# A Nanobody on the Helical Face of Propionivibrio Lysozyme

## The starting design

The target is a lysozyme from Propionivibrio, a member of an enzyme family known for cutting the bacterial cell wall; the chain used here may be a single domain of it.

Target sequence: MLLARDLEPLEIYLSAVFPDLTQNEFDALASFCFNVGLRAFETSTMFRMLKAGDKTGAANEFGRWIHGGGKELPGLVRRRADERDLFLGR

The binder is a nanobody, a single antibody domain that reaches its target mainly through three loops, CDR1 to CDR3.

Starting binder sequence: QVQLQESGGGLVQAGGSLRLSCAGSGRSISTLIMAWFRQAPGKEREFVSSISGGNGSTVYRDSVKGRFTIARDNAANAVYLQMNSLKPEDTAVYYCAAQDRRTFKLYWGQGTQVTVSS

Every structure and every outcome below is computed; nothing has been measured at the bench. Residues are counted straight along each chain, so the numbers do not follow an antibody numbering scheme.

In the model, the nanobody sits on a helical surface of the lysozyme. At its center, the binder's Ile33 and Ala35 (CDR1) and Gln99 and Leu106 (CDR3) gather around the target's Ile12, with Leu106 also reaching Ser15 and Ala16. On one side, CDR2 lies along Glu8 and Pro9: Ser50 hydrogen-bonds to the backbone of Pro9, and the backbone of Gly53 hydrogen-bonds to Glu8. Arg101 in CDR3 forms salt bridges with the target's Glu8 and Glu11, while Phe104 rests against Gln23 and Phe26. The framework adds Phe37, Phe47 and Trp108 as nonpolar contacts, and Glu44 and Arg61 as salt-bridge partners for the target's Lys51 and Glu42.

Each trial alters the template, meaning the best design so far. It is worth guessing the result as soon as the replacements are named.

## Trial 1: Val59Phe and Ala97Val

Val59Phe enlarges a nonpolar side chain in CDR2, and Ala97Val does the same on a smaller scale in CDR3. On this prediction, the pair would make binding no different, so the template stays as it is. Val59 touches the target's Pro9 and Leu10; Phe59 keeps Leu10, gives up Pro9 and reaches Phe34 and Leu38. Val97 now presses on Ile12, which Ala97 only grazes. Exchanging one set of greasy contacts for another may explain the level result.

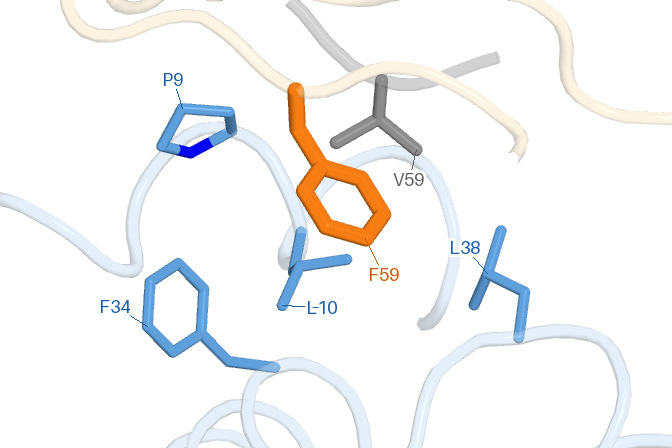
Val59Phe in close-up, with the old side chain in gray, the new one in orange and the target's Pro9, Leu10, Phe34 and Leu38 in blue. Here and below, any dashes link polar atoms that lie close in one sampled model; a bond that most other predictions lack is treated as absent in the text.

## Trial 2: Arg101Ile

Arg101Ile puts a nonpolar side chain in place of a positively charged one in CDR3. Set against the template, the variant is predicted to be the inferior binder, and the template is kept. Arg101 lies against the target's Glu8 and Glu11 and forms salt bridges with both; Ile101 makes only glancing contact with them. The likely reason is charge: isoleucine cannot answer two acidic residues.

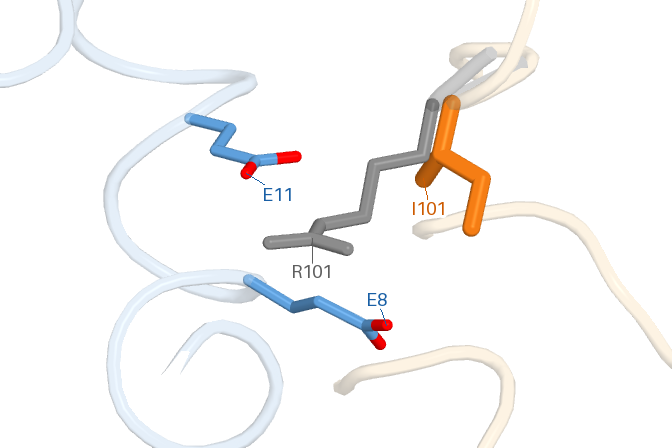
Arg101Ile in close-up, beside the target's Glu8 and Glu11.

## Trial 3: Ser57Lys and Leu106Ala

Ser57Lys brings a long, positive side chain into CDR2, and Leu106Ala cuts a CDR3 leucine down to a methyl group. Applied to the template, the pair strongly disfavors binding in the computation, and neither replacement is carried forward. Ser57 rests on the target's Pro9, and Leu106 on Ile12, Ser15 and Ala16. The model finds no placement of the variant that it trusts, so there are no new contacts to compare. Losing nonpolar bulk at 106 is a plausible cause, but this trial alone cannot separate the two changes.

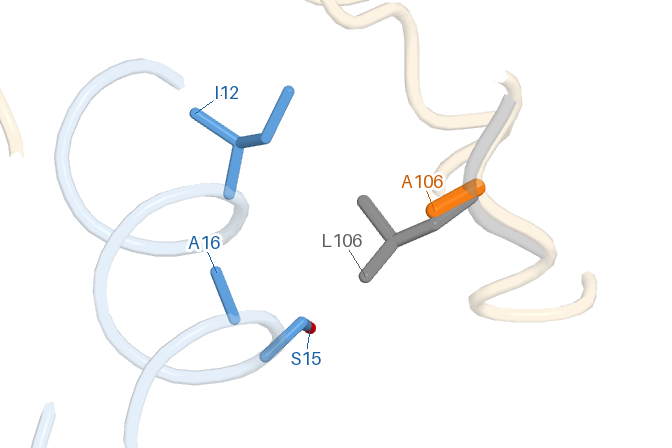
Leu106Ala in close-up, the variant laid onto the earlier design's pose, with the target's Ile12, Ser15 and Ala16.

## Trial 4: Phe104Leu and Leu106Ile

Both replacements fall in CDR3 and both keep the side chain nonpolar: Phe104Leu removes an aromatic ring, and Leu106Ile only moves a branch. It seems that the variant binds the target much less strongly than the template, as far as the model can tell, and the template stands. Phe104 packs against the target's Gln23 and Phe26, Leu106 against Ile12, Ser15 and Ala16. Again no reliable pose emerges. Greasiness alone is evidently not enough here; shape may matter too, though the blame cannot be divided.

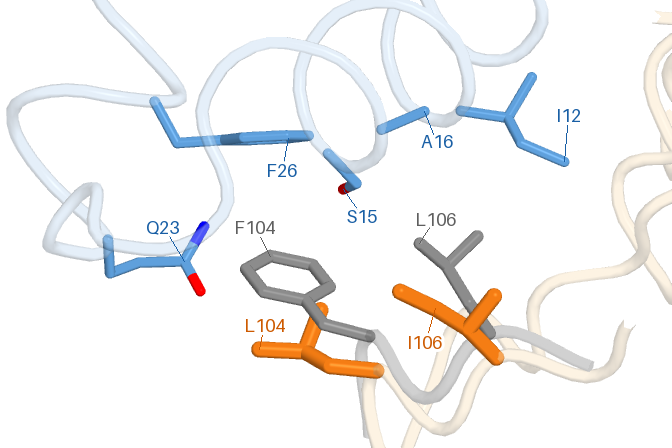
Leu106Ile and Phe104Leu in close-up, the variant laid onto the earlier design's pose, with the target's Ile12, Ser15, Ala16, Gln23 and Phe26.

## Trial 5: Gln99Tyr and Leu106Ala

Gln99Tyr exchanges a CDR3 amide for a larger aromatic side chain, and Leu106Ala returns alongside it. Our calculations indicate that the pair strongly disfavors complex formation with the target, so the template is unchanged. Gln99 hydrogen-bonds to the backbone of Ile12 and to Ser15 while lying against Ile12, and Leu106 covers the neighboring surface. The variant has no dependable pose. Loss of leucine's bulk is again a reasonable suspicion, but the effect of Tyr99 remains unknown.

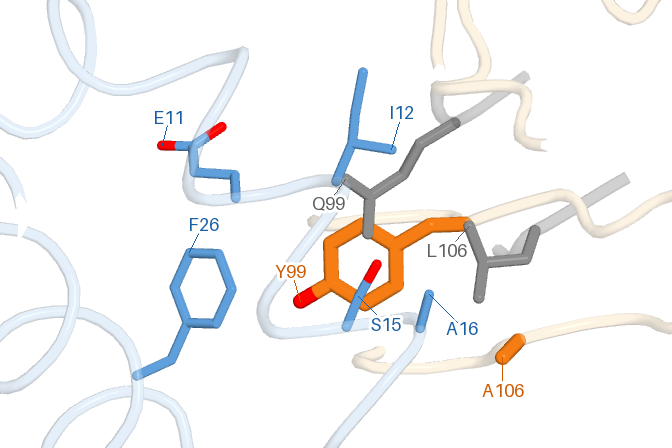
Gln99Tyr and Leu106Ala in close-up, with the target's Glu11, Ile12, Ser15, Ala16 and Phe26.

## Trial 6: Ser57Lys

Ser57Lys now stands alone in CDR2. Following this replacement, the binder–target complex shows essentially unchanged predicted binding, and the template keeps its serine. Ser57 touches the target's Pro9; Lys57 holds that contact and adds Asp6, an acidic neighbor that should suit its charge. No salt bridge is modelled, which may be why nothing is gained. The result also sheds light on Trial 3: since Lys57 is tolerated by itself, the large loss there points toward Leu106Ala, or toward the combination.

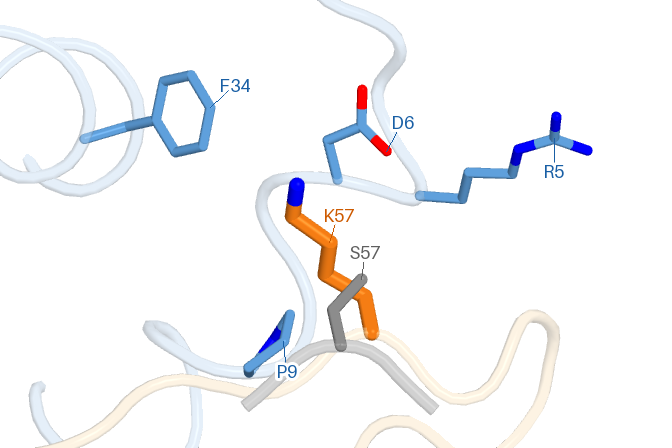
Ser57Lys in close-up, with the target's Arg5, Asp6, Pro9 and Phe34.

## Trial 7: Asn55Val

Asn55Val replaces a polar CDR2 side chain with a nonpolar one. On this prediction, it would make binding no different, and the template is retained. Asn55 only brushes the target's Asp6, and Val55 only brushes Arg5. With so little contact on either side of the change, a flat result is unsurprising.

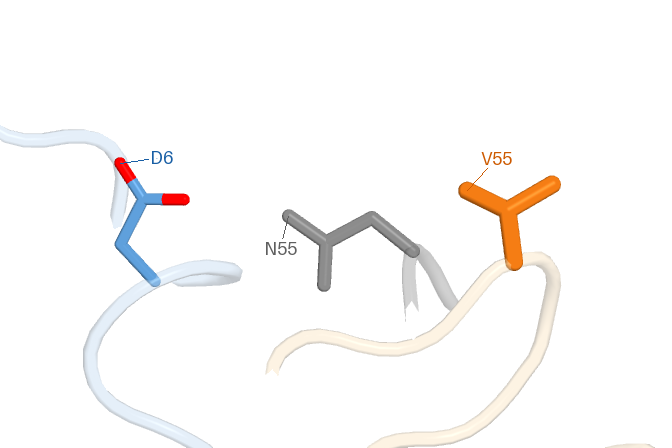
Asn55Val in close-up, near the target's Asp6.

## Trial 8: Ile33Tyr

Ile33Tyr places a larger, aromatic side chain in CDR1, at the center of the interface. Set against the template, the variant is predicted to be far inferior, and Ile33 stays. Ile33 packs on the target's Glu8 and Ile12; with Tyr33 the model reaches no pose it can stand behind. Tyrosine may simply be too big for this spot, though without a trusted structure that remains a guess.

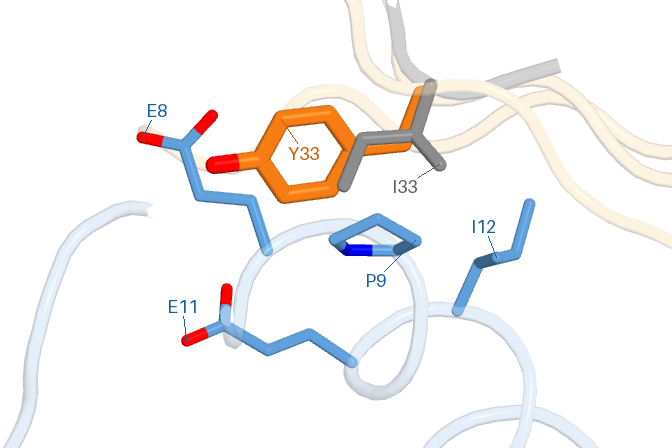
Ile33Tyr in close-up, with the target's Glu8, Pro9, Glu11 and Ile12.

## Trial 9: Gly53Ser and Asn55His

Gly53Ser gives a bare CDR2 position a small hydroxyl side chain, and Asn55His puts an imidazole ring two residues along. Applied to the template, the pair favors binding in the computation, and both replacements enter the template. The backbone at 53 keeps its hydrogen bond to the target's Glu8, and Ser53 adds another to the same residue. His55 makes no steady contact. The extra polar contact with Glu8 is the likelier source of the gain, but the two changes were not tested apart.

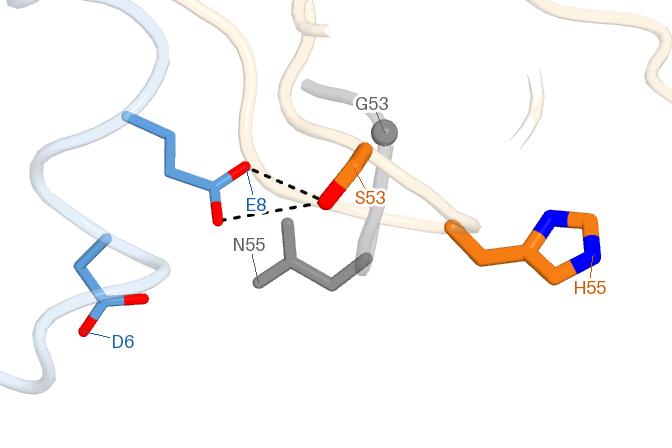
Gly53Ser and Asn55His in close-up, with the target's Asp6 and Glu8.

## Trial 10: Ile33Ala

Ile33Ala trims the central CDR1 side chain to a methyl group. It seems that the variant binds the target more strongly than the template, by the model's estimate, and Ala33 is carried forward. The contacts do not explain this: Ile33 packs on the target's Glu8 and Ile12, whereas Ala33 hardly meets either. Taken with the poor showing of Tyr33, the result fits a position with limited room, but that is an inference from size alone.

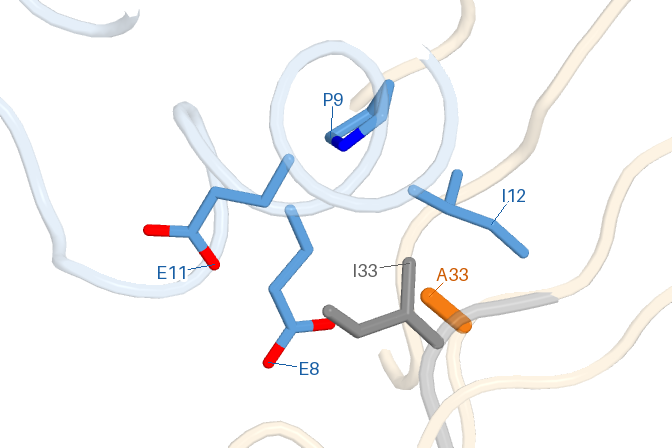
Ile33Ala in close-up, with the target's Glu8, Pro9, Glu11 and Ile12.

## Trial 11: Ala35Gly

Ala35Gly removes the last side-chain carbon from another CDR1 position. Our calculations indicate that it disfavors complex formation with the target, so Ala35 remains. Ala35 packs on the target's Ile12, and Gly35 only skims it. Losing a small nonpolar contact is the probable reason; glycine may also loosen the binder's own backbone.

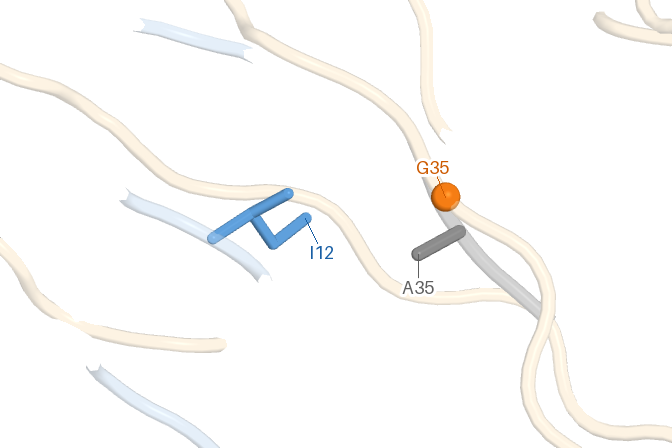
Ala35Gly in close-up, beside the target's Ile12.

## Trial 12: Ser53Tyr and Ala97Ile

Ser53Tyr swaps a small CDR2 hydroxyl for a large aromatic one, and Ala97Ile adds nonpolar bulk in CDR3. Following these replacements, the complex shows severely impaired predicted binding, and the template is kept. Tyr53 still hydrogen-bonds to the target's Glu8 and packs on it, but the backbone hydrogen bond at 53 is gone. Ile97 gains Ile12 and Phe37 gains Val17, while Leu106 loses Ile12. Tyrosine's size may disturb the close fit of CDR2, though Ile97 could share the blame.

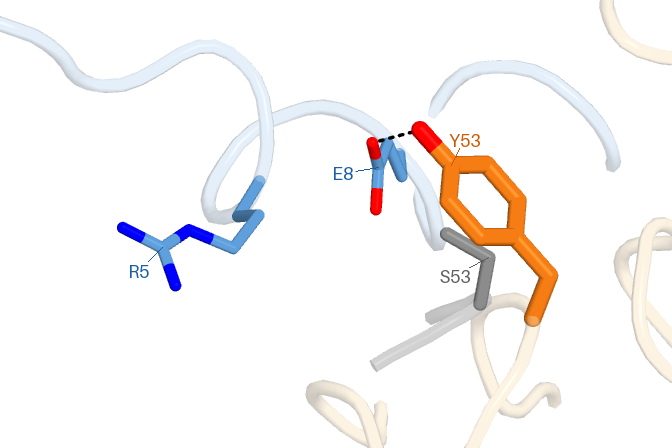
Ser53Tyr in close-up, with the target's Arg5 and Glu8.

## Trial 13: Ala33Glu and Leu106Ile

Ala33Glu introduces a negative charge in CDR1, and Leu106Ile again reshapes the CDR3 leucine. On this prediction, the pair would make binding much weaker, and the template does not change. Glu33 sits near the target's Glu8, a like charge, and both hydrogen bonds from Ser53 to Glu8 vanish. Ile106 keeps Ser15 and Ala16 but drops Ile12; His55 picks up Arg5. Repulsion between the two acids is a sound partial explanation, with the share due to Ile106 unresolved.

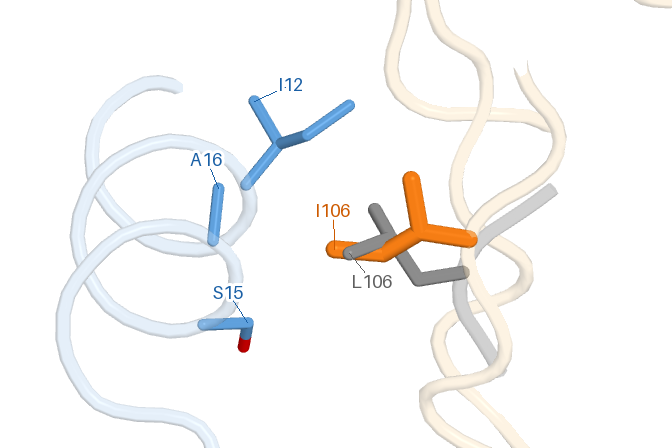
Leu106Ile in close-up, with the target's Ile12, Ser15 and Ala16.

## Trial 14: Ser57Tyr

Ser57Tyr sets a large aromatic side chain at the CDR2 position that earlier took lysine. Set against the template, the variant is predicted to be indistinguishable in binding, so Ser57 stays. The contact moves from the target's Pro9 to Asp6, which Tyr57 both packs on and hydrogen-bonds. Arg101 also gains Ala4, and Phe104 gains Glu11. Why these additions bring no net benefit is not evident from the contacts.

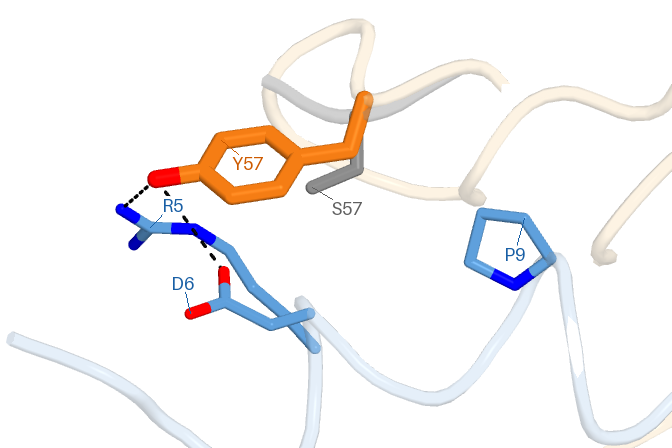
Ser57Tyr in close-up, with the target's Arg5, Asp6 and Pro9.

## Trial 15: Ser53Asp and Leu106Met

Ser53Asp makes a CDR2 position acidic, and Leu106Met exchanges one nonpolar CDR3 side chain for a more flexible one. Applied to the template, the pair strongly disfavors binding in the computation, and the template holds. Asp53 faces the target's Glu8 with a like charge, where Ser53 offers hydrogen bonds. Met106 retains all of leucine's contacts, with Ile12, Ser15 and Ala16. Charge repulsion at 53 is therefore the readier explanation, without clearing Met106.

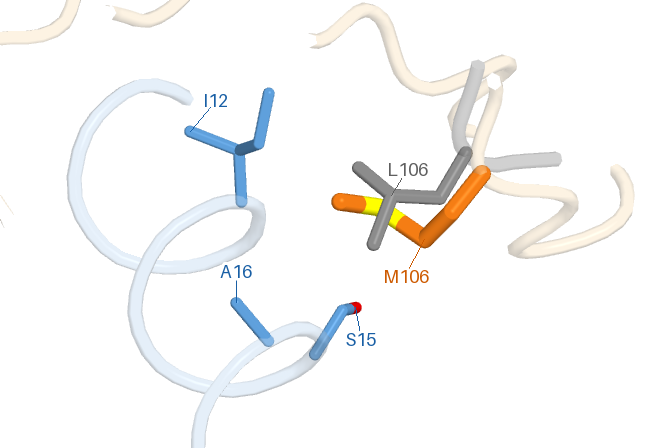
Leu106Met in close-up, with the target's Ile12, Ser15 and Ala16.

## Trial 16: Ser50Arg and Phe104Tyr

Ser50Arg puts a long, charged side chain in a snug part of CDR2, and Phe104Tyr adds a hydroxyl to a CDR3 ring. It seems that the variant binds the target much less strongly than the template, on the model's evidence, and neither replacement is kept. Ser50 hydrogen-bonds to the backbone of the target's Pro9 and packs on it; Phe104 in this template just grazes Gln23. No trustworthy pose is found. Arginine's size at 50 is the more obvious suspect, but the pair is not separated.

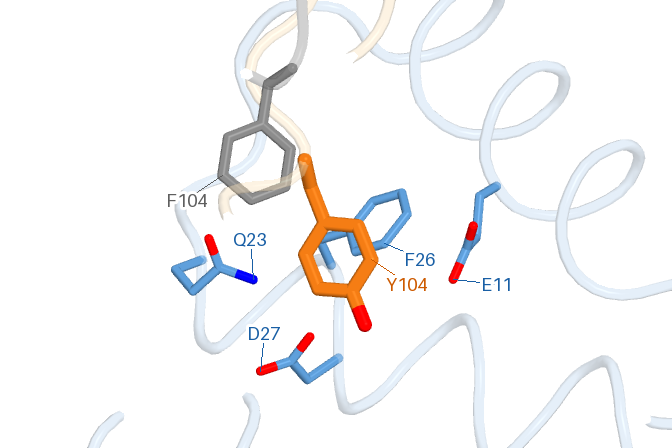
Phe104Tyr in close-up, with the target's Glu11, Gln23, Phe26 and Asp27.

## Trial 17: Ser57Ala and Ala97Leu

Ser57Ala strips the hydroxyl from a CDR2 side chain, and Ala97Leu enlarges a nonpolar one in CDR3. Our calculations indicate that the pair favors complex formation with the target, and both replacements join the template. Ala57 touches the target's Arg5, Asp6 and Pro9 only lightly. Leu97 packs on Ile12, and Phe37 gains Val17, while Gln99 loses its hydrogen bond to the backbone of Ile12 and Leu106 its contact with Ile12. Added nonpolar contact from Leu97 may outweigh these losses, though Ala57 is not ruled out as a contributor.

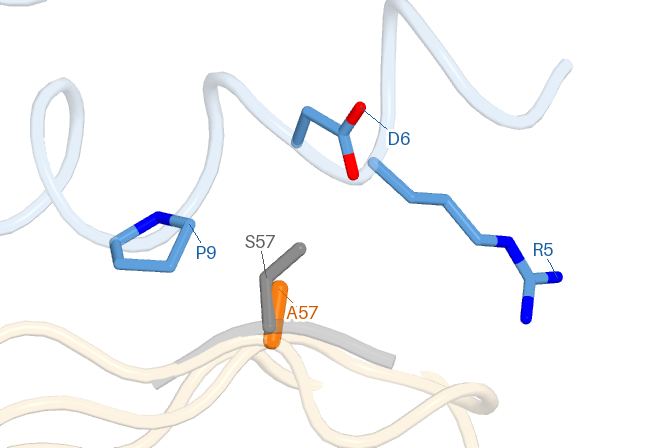
Ser57Ala in close-up, with the target's Arg5, Asp6 and Pro9.

## Trial 18: Ala57Asn and Arg101Tyr

Ala57Asn returns a polar side chain to CDR2, and Arg101Tyr trades a CDR3 charge for an aromatic ring. Following these replacements, the complex shows impaired predicted binding, and the template is unchanged. Asn57 packs on the target's Pro9, and Gln99 recovers its hydrogen bond to the backbone of Ile12. Against that, Tyr101 still packs on Glu8 but has no salt bridge to Glu8 or Glu11, and Ser52 loses Glu8. The missing positive charge is the likely cause, in keeping with Trial 2.

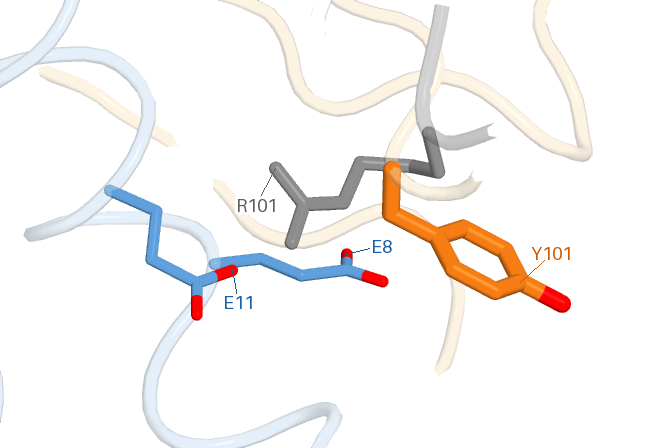
Arg101Tyr in close-up, beside the target's Glu8 and Glu11.

## The best design

The best design overall is the template left by Trial 17. It carries Ala33, Ser53, His55, Ala57 and Leu97, and is predicted to bind far better than the starting design.

Final binder sequence: QVQLQESGGGLVQAGGSLRLSCAGSGRSISTLAMAWFRQAPGKEREFVSSISSGHGATVYRDSVKGRFTIARDNAANAVYLQMNSLKPEDTAVYYCLAQDRRTFKLYWGQGTQVTVSS

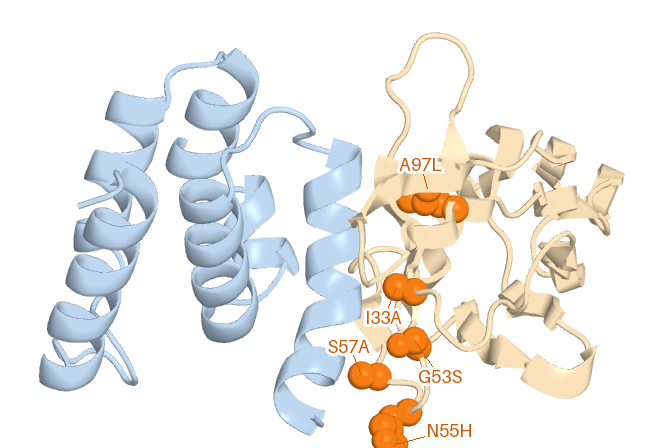
The whole final complex, with the target in pale blue, the binder in pale orange and the side chains that differ from the start as orange spheres.

## What this target wants from a binder

The predictions favor a binder that does two things at once: cover the nonpolar patch around the target's Ile12 and Ala16, and answer the acidic pair Glu8 and Glu11.

For the patch, the binder's position 33 favors a small side chain; alanine beats isoleucine, tyrosine fares badly, and glutamate fails in a pair. Position 35 needs at least alanine. Position 106 is best left as leucine: alanine, isoleucine and methionine all appear in heavily losing variants, though always with a partner. Position 97 can carry nonpolar bulk, but its record is mixed, since leucine shares in a gain, valine in a level result and isoleucine in a large loss.

For the acids, position 101 should stay arginine, because both isoleucine and tyrosine give up its salt bridges and lose ground. Position 53 suits serine; avoid aspartate, which brings a like charge, and be wary of tyrosine. Position 57 is forgiving, with lysine and tyrosine both neutral alone. Ser50, Gln99 and Phe104 are best kept, although they were altered only in pairs.

The framework contacts, including the salt bridges from Glu44 to the target's Lys51 and from Arg61 to its Glu42, persist in the final model but were never varied, so their worth remains an assumption.